User: The target is a DUF7147 domain-containing protein from Bacillales, possibly one domain of it, and the binder is a nanobody.

Target sequence: MIQRFIELGQGYGDLFELCELMKTNHNRIHHTFVFVSEKDGNKVASVAVALKPVGESKFMPIYICREGIPYNPEKQSKRFEIFENAVKERDQLLITLEVKHSSIYVDPTLYYQYLIGVLRLYHYIPYLH

Starting design: DVQLVESGGGLVQAGGSLGLSCAASGTIYRILLMGWYRQAPGKQREMVATSDIDDDTDYADSAKGRFTISRDNAKNTVYLQMNSLKPEDTAVYYCNYVILLRSRKLEEYWGQGTQVTVSS

Predicted starting complex, target first:
Amino acid sequence: MIQRFIELGQGYGDLFELCELMKTNHNRIHHTFVFVSEKDGNKVASVAVALKPVGESKFMPIYICREGIPYNPEKQSKRFEIFENAVKERDQLLITLEVKHSSIYVDPTLYYQYLIGVLRLYHYIPYLH
Amino acid sequence: DVQLVESGGGLVQAGGSLGLSCAASGTIYRILLMGWYRQAPGKQREMVATSDIDDDTDYADSAKGRFTISRDNAKNTVYLQMNSLKPEDTAVYYCNYVILLRSRKLEEYWGQGTQVTVSS
């Protein structure tokens, strides 16, 4: 089992690509996520889509737009609503997790290893082996 | 649509070396995983080596230290260099790709297989 975060970016175009990936692969969606983190008192969201493991290779991609969306549950941003609506249109459960901000980590590889660990701990993705 | 073209198989004596290659062509947007698998007669297909989009490699225990996966992203080609070959390495070797098509659909593709035979 190989589980990898695939980072798309922080802009509107990257979010639209994530939504297109969700649309074209809707029958292969494993889970959708919002990762809420905080830096300097400001909450931000990462939005992610994990697809089911592919065939015999068991490759499991997790597409992510990392920490580019302001997060406010009382008044969500337009970008958050775009993602949330795409999830609802495909009858998917949206899982919200509070996580550490990536700025705590020296590089993105360590941050994504941390996120994989969190997802395995809560049984949202299969354990290694 | 995607096609994989494997080459490099054959017969070699124990202790010898062999190089495999696999080129992908077609409606490819992004390649997420390249890999080599093998199937000996009467056994299940098993992973030999993989290389992901971040150039992170993984090897089966039986291949570590003897086999090397590499790739040429400009040619969409994955390679397997096999050294210190043993008779138990005898199998049909398959390349495997996990690809985002131009449509953004996620698909897995397999080569047709190439026979590797290691004689005593």

How does the nanobody sit on the target?

Advisor: All structures and binding outcomes here come from computation, not experiment. Numbering is sequential along each chain, and residues belong to the binder unless I assign them to the target.

In CDR1, Y29 hydrogen-bonds to target E17, while L32 and L33 lie against target F59. In CDR2, D52 and D56 form salt bridges with target R4. CDR3 sets L100 and R104 against target L21, on a helix, and L106 against target L51, V54 and P61. E108 hydrogen-bonds to the target loop carrying E56 and S57, which the binder's framework residues Y37, R45 and W110 also meet.

User: What does L106→F do?

Advisor: This variant scores far below the starting design, which remains the running best. Leucine fits against target L51, V54 and P61, with a backbone hydrogen bond to target N25. Phenylalanine may be too bulky here, but the variant has no reliably predicted binding geometry to inspect.

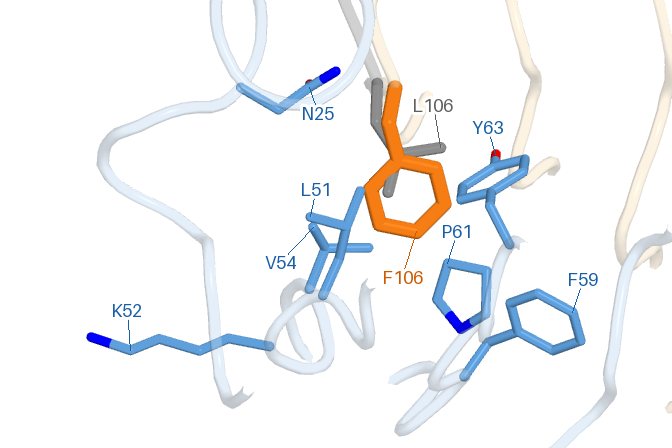
L106→F is shown with the old side chain gray, the new one orange, and target residues including L51, V54 and P61 blue. In every panel, a dashed line is a polar contact in that particular model; the description keeps to bonds found in a majority of the models.

User: What about R104→L/L106→E?

Advisor: The pair is computed to be favorable and becomes the running best. L104 keeps arginine's contact with target L21 and its backbone hydrogen bonds, and adds target E20. E106 trades leucine's nonpolar contacts for a salt bridge with target R28 and a hydrogen bond to target Y63. Both changes make chemical sense, though this comparison cannot divide the credit.

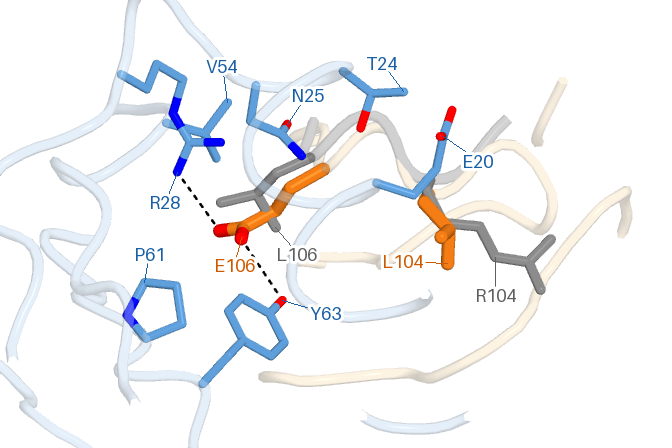
R104→L/L106→E is shown with target E20, N25, R28 and Y63.

User: How does L100→I compare?

Advisor: Predicted affinity is lower than for the running best. Leucine touches target L21 and Y63, whereas isoleucine retains only the tyrosine. Branching closer to the backbone probably leaves it the wrong shape to span both.

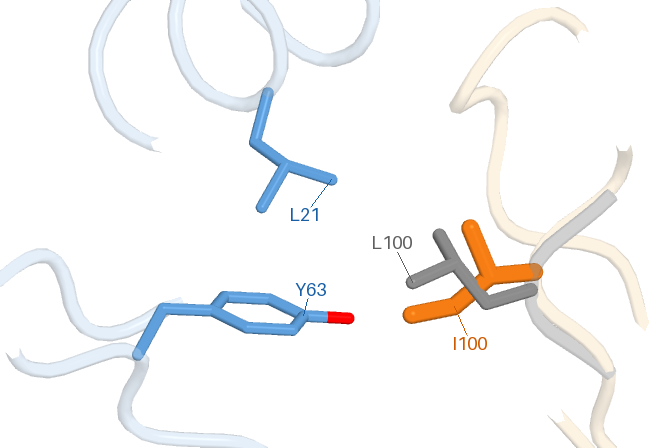
L100→I appears beside target L21 and Y63.

User: And D58→R, in CDR2?

Advisor: It scores above the running best and is carried forward. Aspartate has no consistent partner on the target, while arginine reaches target I2. No salt bridge appears for R58, so the gain may come from its longer side chain lying against that nonpolar residue.

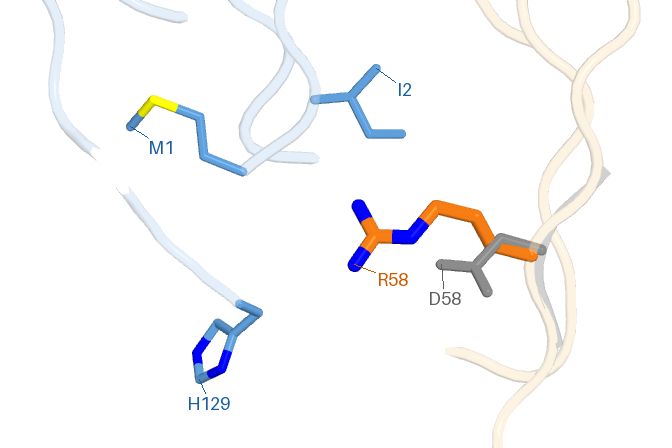
D58→R is drawn with target M1, I2 and H129.

User: What happens with L104→N?

Advisor: The mutation is computed to be strongly unfavorable. In the running best, L104 lies along target E17, E20 and L21. Asparagine keeps only the last of these, plus the backbone hydrogen bond to target N25, and elsewhere D54 stops packing against target R4. A small polar side chain seems to cover this helix poorly.

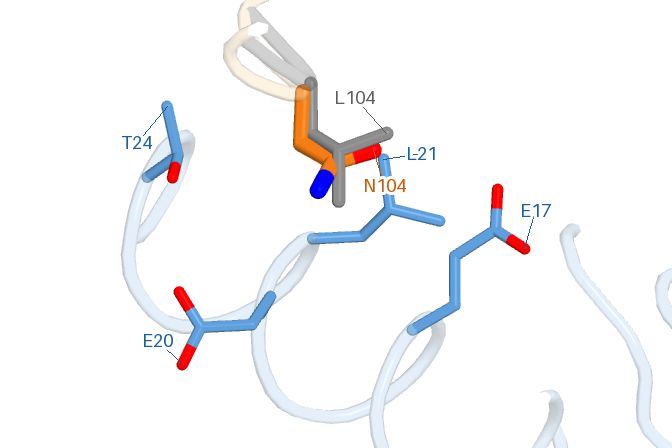
L104→N is shown against target E17, E20, L21 and T24.

User: What is the effect of E108→K?

Advisor: Predicted affinity is much lower. Glutamate accepts hydrogen bonds from target S57 and from the backbone of target E56 and S57. Lysine's side chain cannot accept them and merely rests against target V54. R45 and W110 also lose their contacts with target E56, suggesting that E108 helps hold this whole loop against the framework.

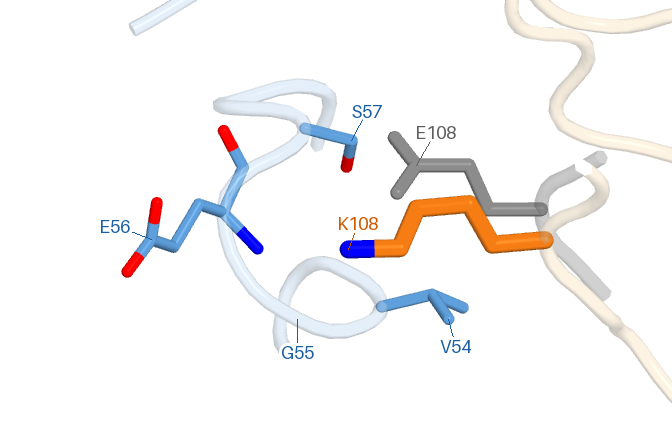
E108→K appears with target V54, G55, E56 and S57.

User: How does L32→H/E107→Y fare?

Advisor: It scores below the running best. H32 retains leucine's contacts with target I6 and F59 and adds target Y63, while position 107 only grazes target V54 either way. V98 gains a contact, but D54, R58 and L104 each lose some packing. A polar ring may suit this hydrophobic patch less well, although neither mutation is isolated.

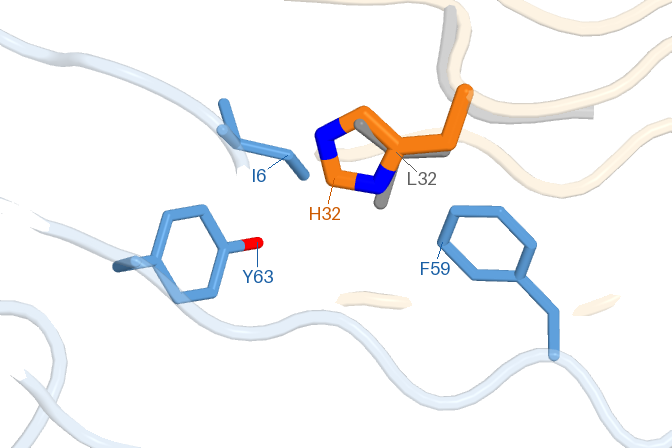
L32→H is drawn with target I6, F59 and Y63.

User: What if the starting residue returns, with E106→L?

Advisor: That variant scores far below the running best, so E106 stays. Leucine touches target V54 and P61 and keeps the backbone hydrogen bond to target N25, but gives up the salt bridge to target R28 and the hydrogen bond to target Y63. E108 also loses its bonds to target S57. This single change shows that glutamate matters in the predictions, probably through those polar partners.

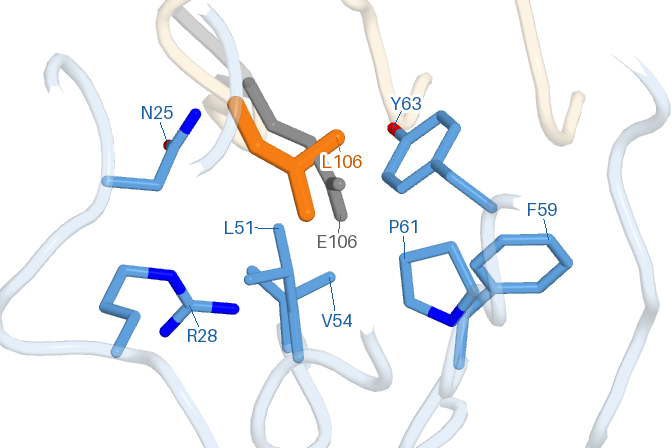
E106→L is shown among target N25, R28, V54, P61 and Y63.

User: And L32→M?

Advisor: It is computed to be unfavorable. Like histidine, methionine keeps target I6 and F59 and adds target Y63, while D54 loses packing against target R4 and L104 against target E17. Methionine is nonpolar, so shape may matter here, with both replacements shifting how the binder sits.

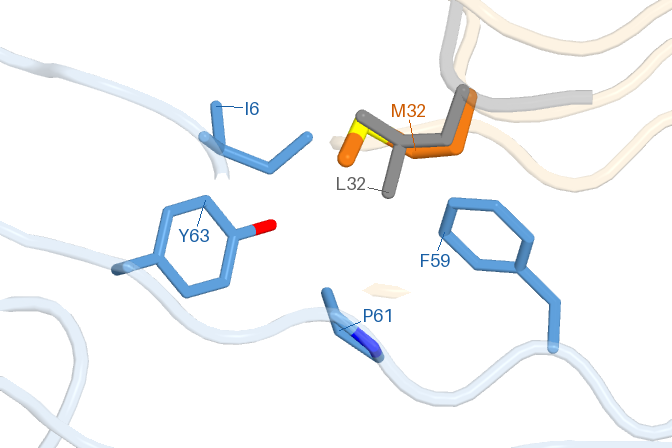
L32→M appears beside target I6, F59, P61 and Y63.

User: What comes of I53→V/D54→G?

Advisor: Predicted affinity is higher, making this the running best. The contacts do not explain why. I53 and D54 both lie against target R4, with D54 forming a salt bridge, whereas V53 and G54 hardly reach it. L104 also loses target E17. Smaller residues might let CDR2 settle with less strain, but that is conjecture, and neither mutation can be credited alone.

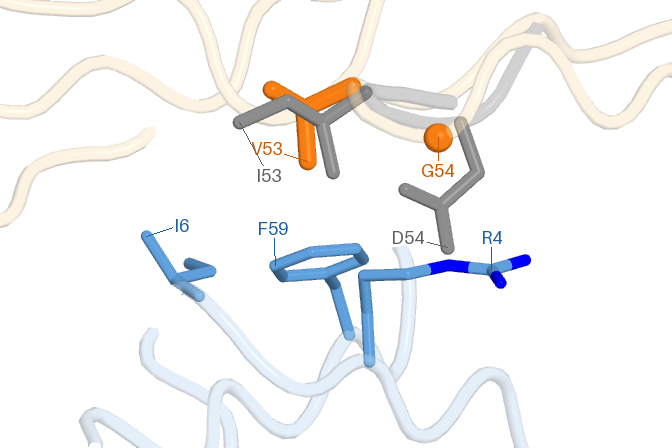
I53→V/D54→G is drawn with target R4, I6 and F59.

User: How about Y29→N/V98→L?

Advisor: Together they are computed to be strongly unfavorable. N29 loses tyrosine's hydrogen bond and packing with target E17. L98 reaches target F59, which valine only brushes, but other contacts rearrange, and K105, E106 and E108 all lose some packing. Either the missing ring or crowding at position 98 could be responsible.

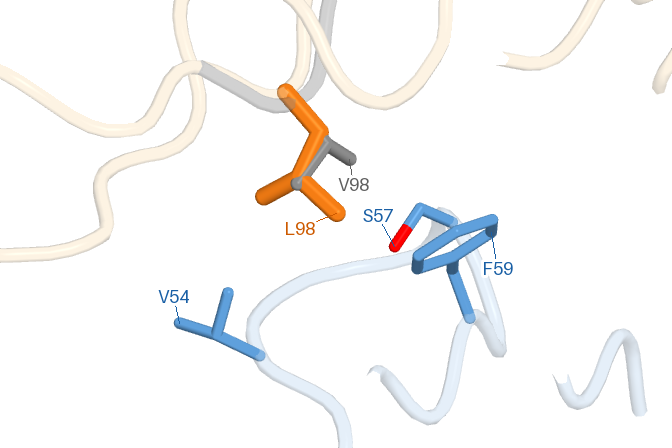
V98→L is shown with target V54, S57 and F59.

User: And Y29→N/D52→W?

Advisor: This variant scores below the running best. Here N29 does hydrogen-bond to target E17, though without tyrosine's packing. W52 exchanges the salt bridge with target R4 for contacts with target I2 and F59, and R30 loses its salt bridge to target E17. The added nonpolar contact apparently fails to offset the losses.

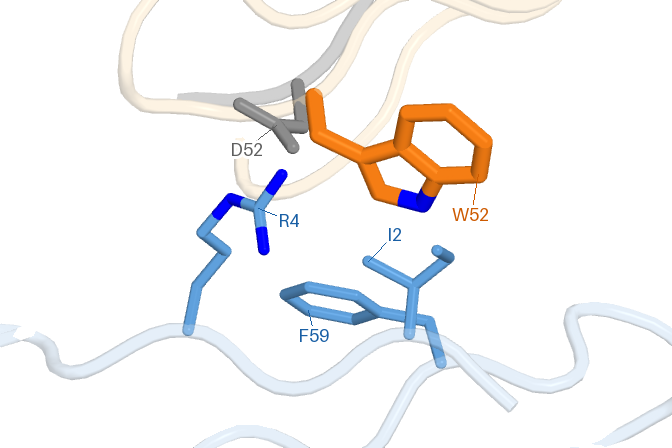
D52→W appears with target I2, R4 and F59.

User: What does L100→F/L104→F give?

Advisor: It gives much lower predicted affinity. F100 touches target L21 and Y63 just as leucine does, while F104 keeps target E20 but shifts from target L21 to E17. Such modest contact changes do not account for so large a drop. The rings may fit poorly along the helix, and either could be at fault.

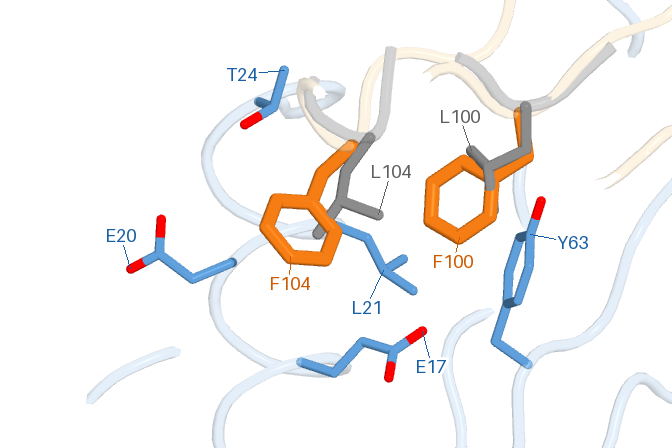
L100→F/L104→F is drawn with target E17, E20, L21 and Y63.

User: Where does N96→H/L104→N land?

Advisor: It scores far below the running best. H96 gains contact with target S57, which asparagine scarcely reaches, but E108 loses its hydrogen bond to that residue's backbone. N104 gives up target E20. Since L104→N is strongly unfavorable alone in an earlier design, it could explain the result, leaving histidine's effect uncertain.

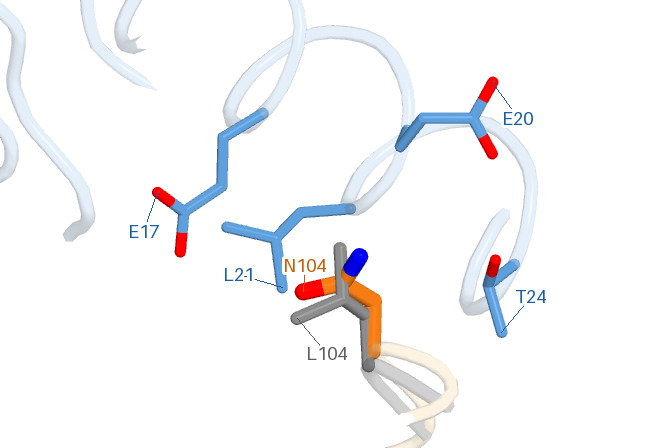
L104→N appears alongside target E17, E20, L21 and T24.

User: What about L32→I/L33→H, in CDR1?

Advisor: Predicted affinity is far lower. I32 keeps target I6 and F59 and adds target P61. H33 keeps target F59 but loses target I2, which T50 now touches, and both E106 and E108 lose some packing. Placing histidine on a hydrophobic surface is a plausible cost, although isoleucine's shape may contribute.

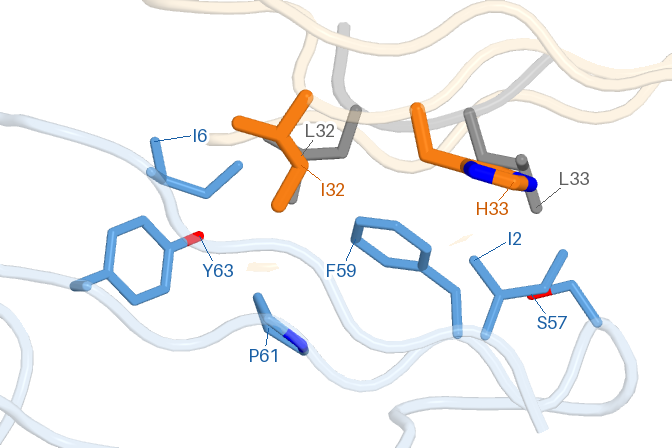
L32→I/L33→H is shown with target I2, I6, F59 and P61.

User: How does D52→N/E107→D turn out?

Advisor: The pair is computed to be highly unfavorable. Neutral N52 touches target F59 but cannot replace aspartate's salt bridge with target R4, and R30 loses its own to target E17. Position 107 remains on the fringe, near target V54. The lost charge at 52 looks the likelier cause, though it is not isolated.

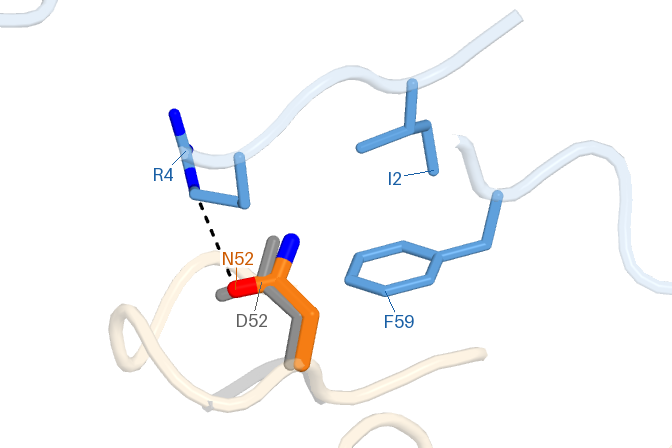
D52→N is drawn beside target I2, R4 and F59.

User: And L104→G?

Advisor: It scores far below the running best. Glycine preserves the backbone hydrogen bond to target N25 but has no side chain to lay against target E20 and L21. That points to leucine's packing as important, although glycine may also loosen CDR3.

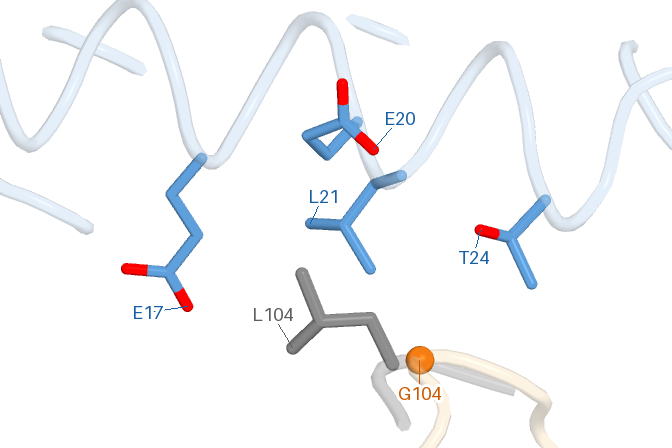
L104→G is shown with target E17, E20, L21 and T24.

User: What does G54→P do?

Advisor: Predicted affinity is lower, so glycine stays. G54 only skims target R4, and proline makes no lasting contact, while D52 gains target F59. These contacts offer little explanation, but proline may restrict a backbone shape that CDR2 needs.

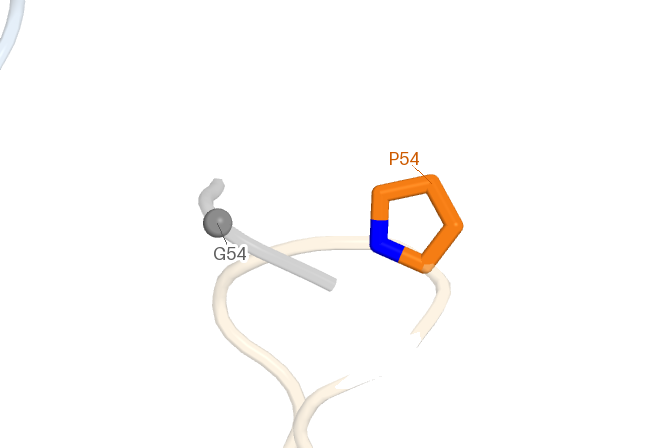
G54→P is shown with the old binder laid onto the new pose and no target residue near enough to draw.

User: Which design is best overall?

Advisor: The one carrying I53→V/D54→G/D58→R/R104→L/L106→E. It scores far above the starting design, and its interface is predicted with confidence.

Final design: DVQLVESGGGLVQAGGSLGLSCAASGTIYRILLMGWYRQAPGKQREMVATSDVGDDTRYADSAKGRFTISRDNAKNTVYLQMNSLKPEDTAVYYCNYVILLRSLKEEEYWGQGTQVTVSS

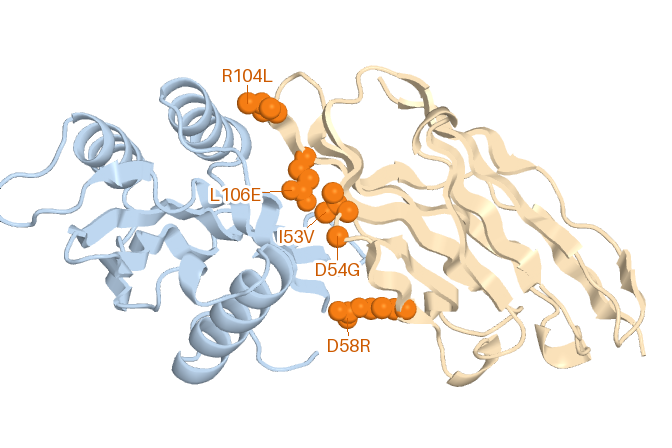
The whole final complex is shown with the target pale blue, the binder pale orange, and side chains that differ from the start as orange spheres.

User: What does this target want from a binder?

Advisor: The predictions favor acidic side chains at specific polar sites: E106 opposite target R28, and E108 accepting hydrogen bonds from the target's E56 and S57 loop, with the binder's Y37, R45 and W110 alongside. They also favor keeping D52, which joins D56 in pairing with target R4, and Y29 at target E17, although that evidence comes from paired mutations.

Leucine is the favored shape among those tried for the main packing positions: L100 and L104 around target L21, and L32 and L33 on the patch formed by target I2, I6 and F59. In CDR2, the predictions prefer a long arginine at 58 reaching target I2, despite the like charge of target R4 nearby, and the small V53 and G54 as a pair.

They disfavor lysine at 108, leucine or phenylalanine at 106, asparagine or glycine at 104, isoleucine at 100, phenylalanines at 100 and 104 together, methionine at 32 and proline at 54. An extra contact alone is a poor guide, since several variants gain one, lose others elsewhere and have lower predicted affinity.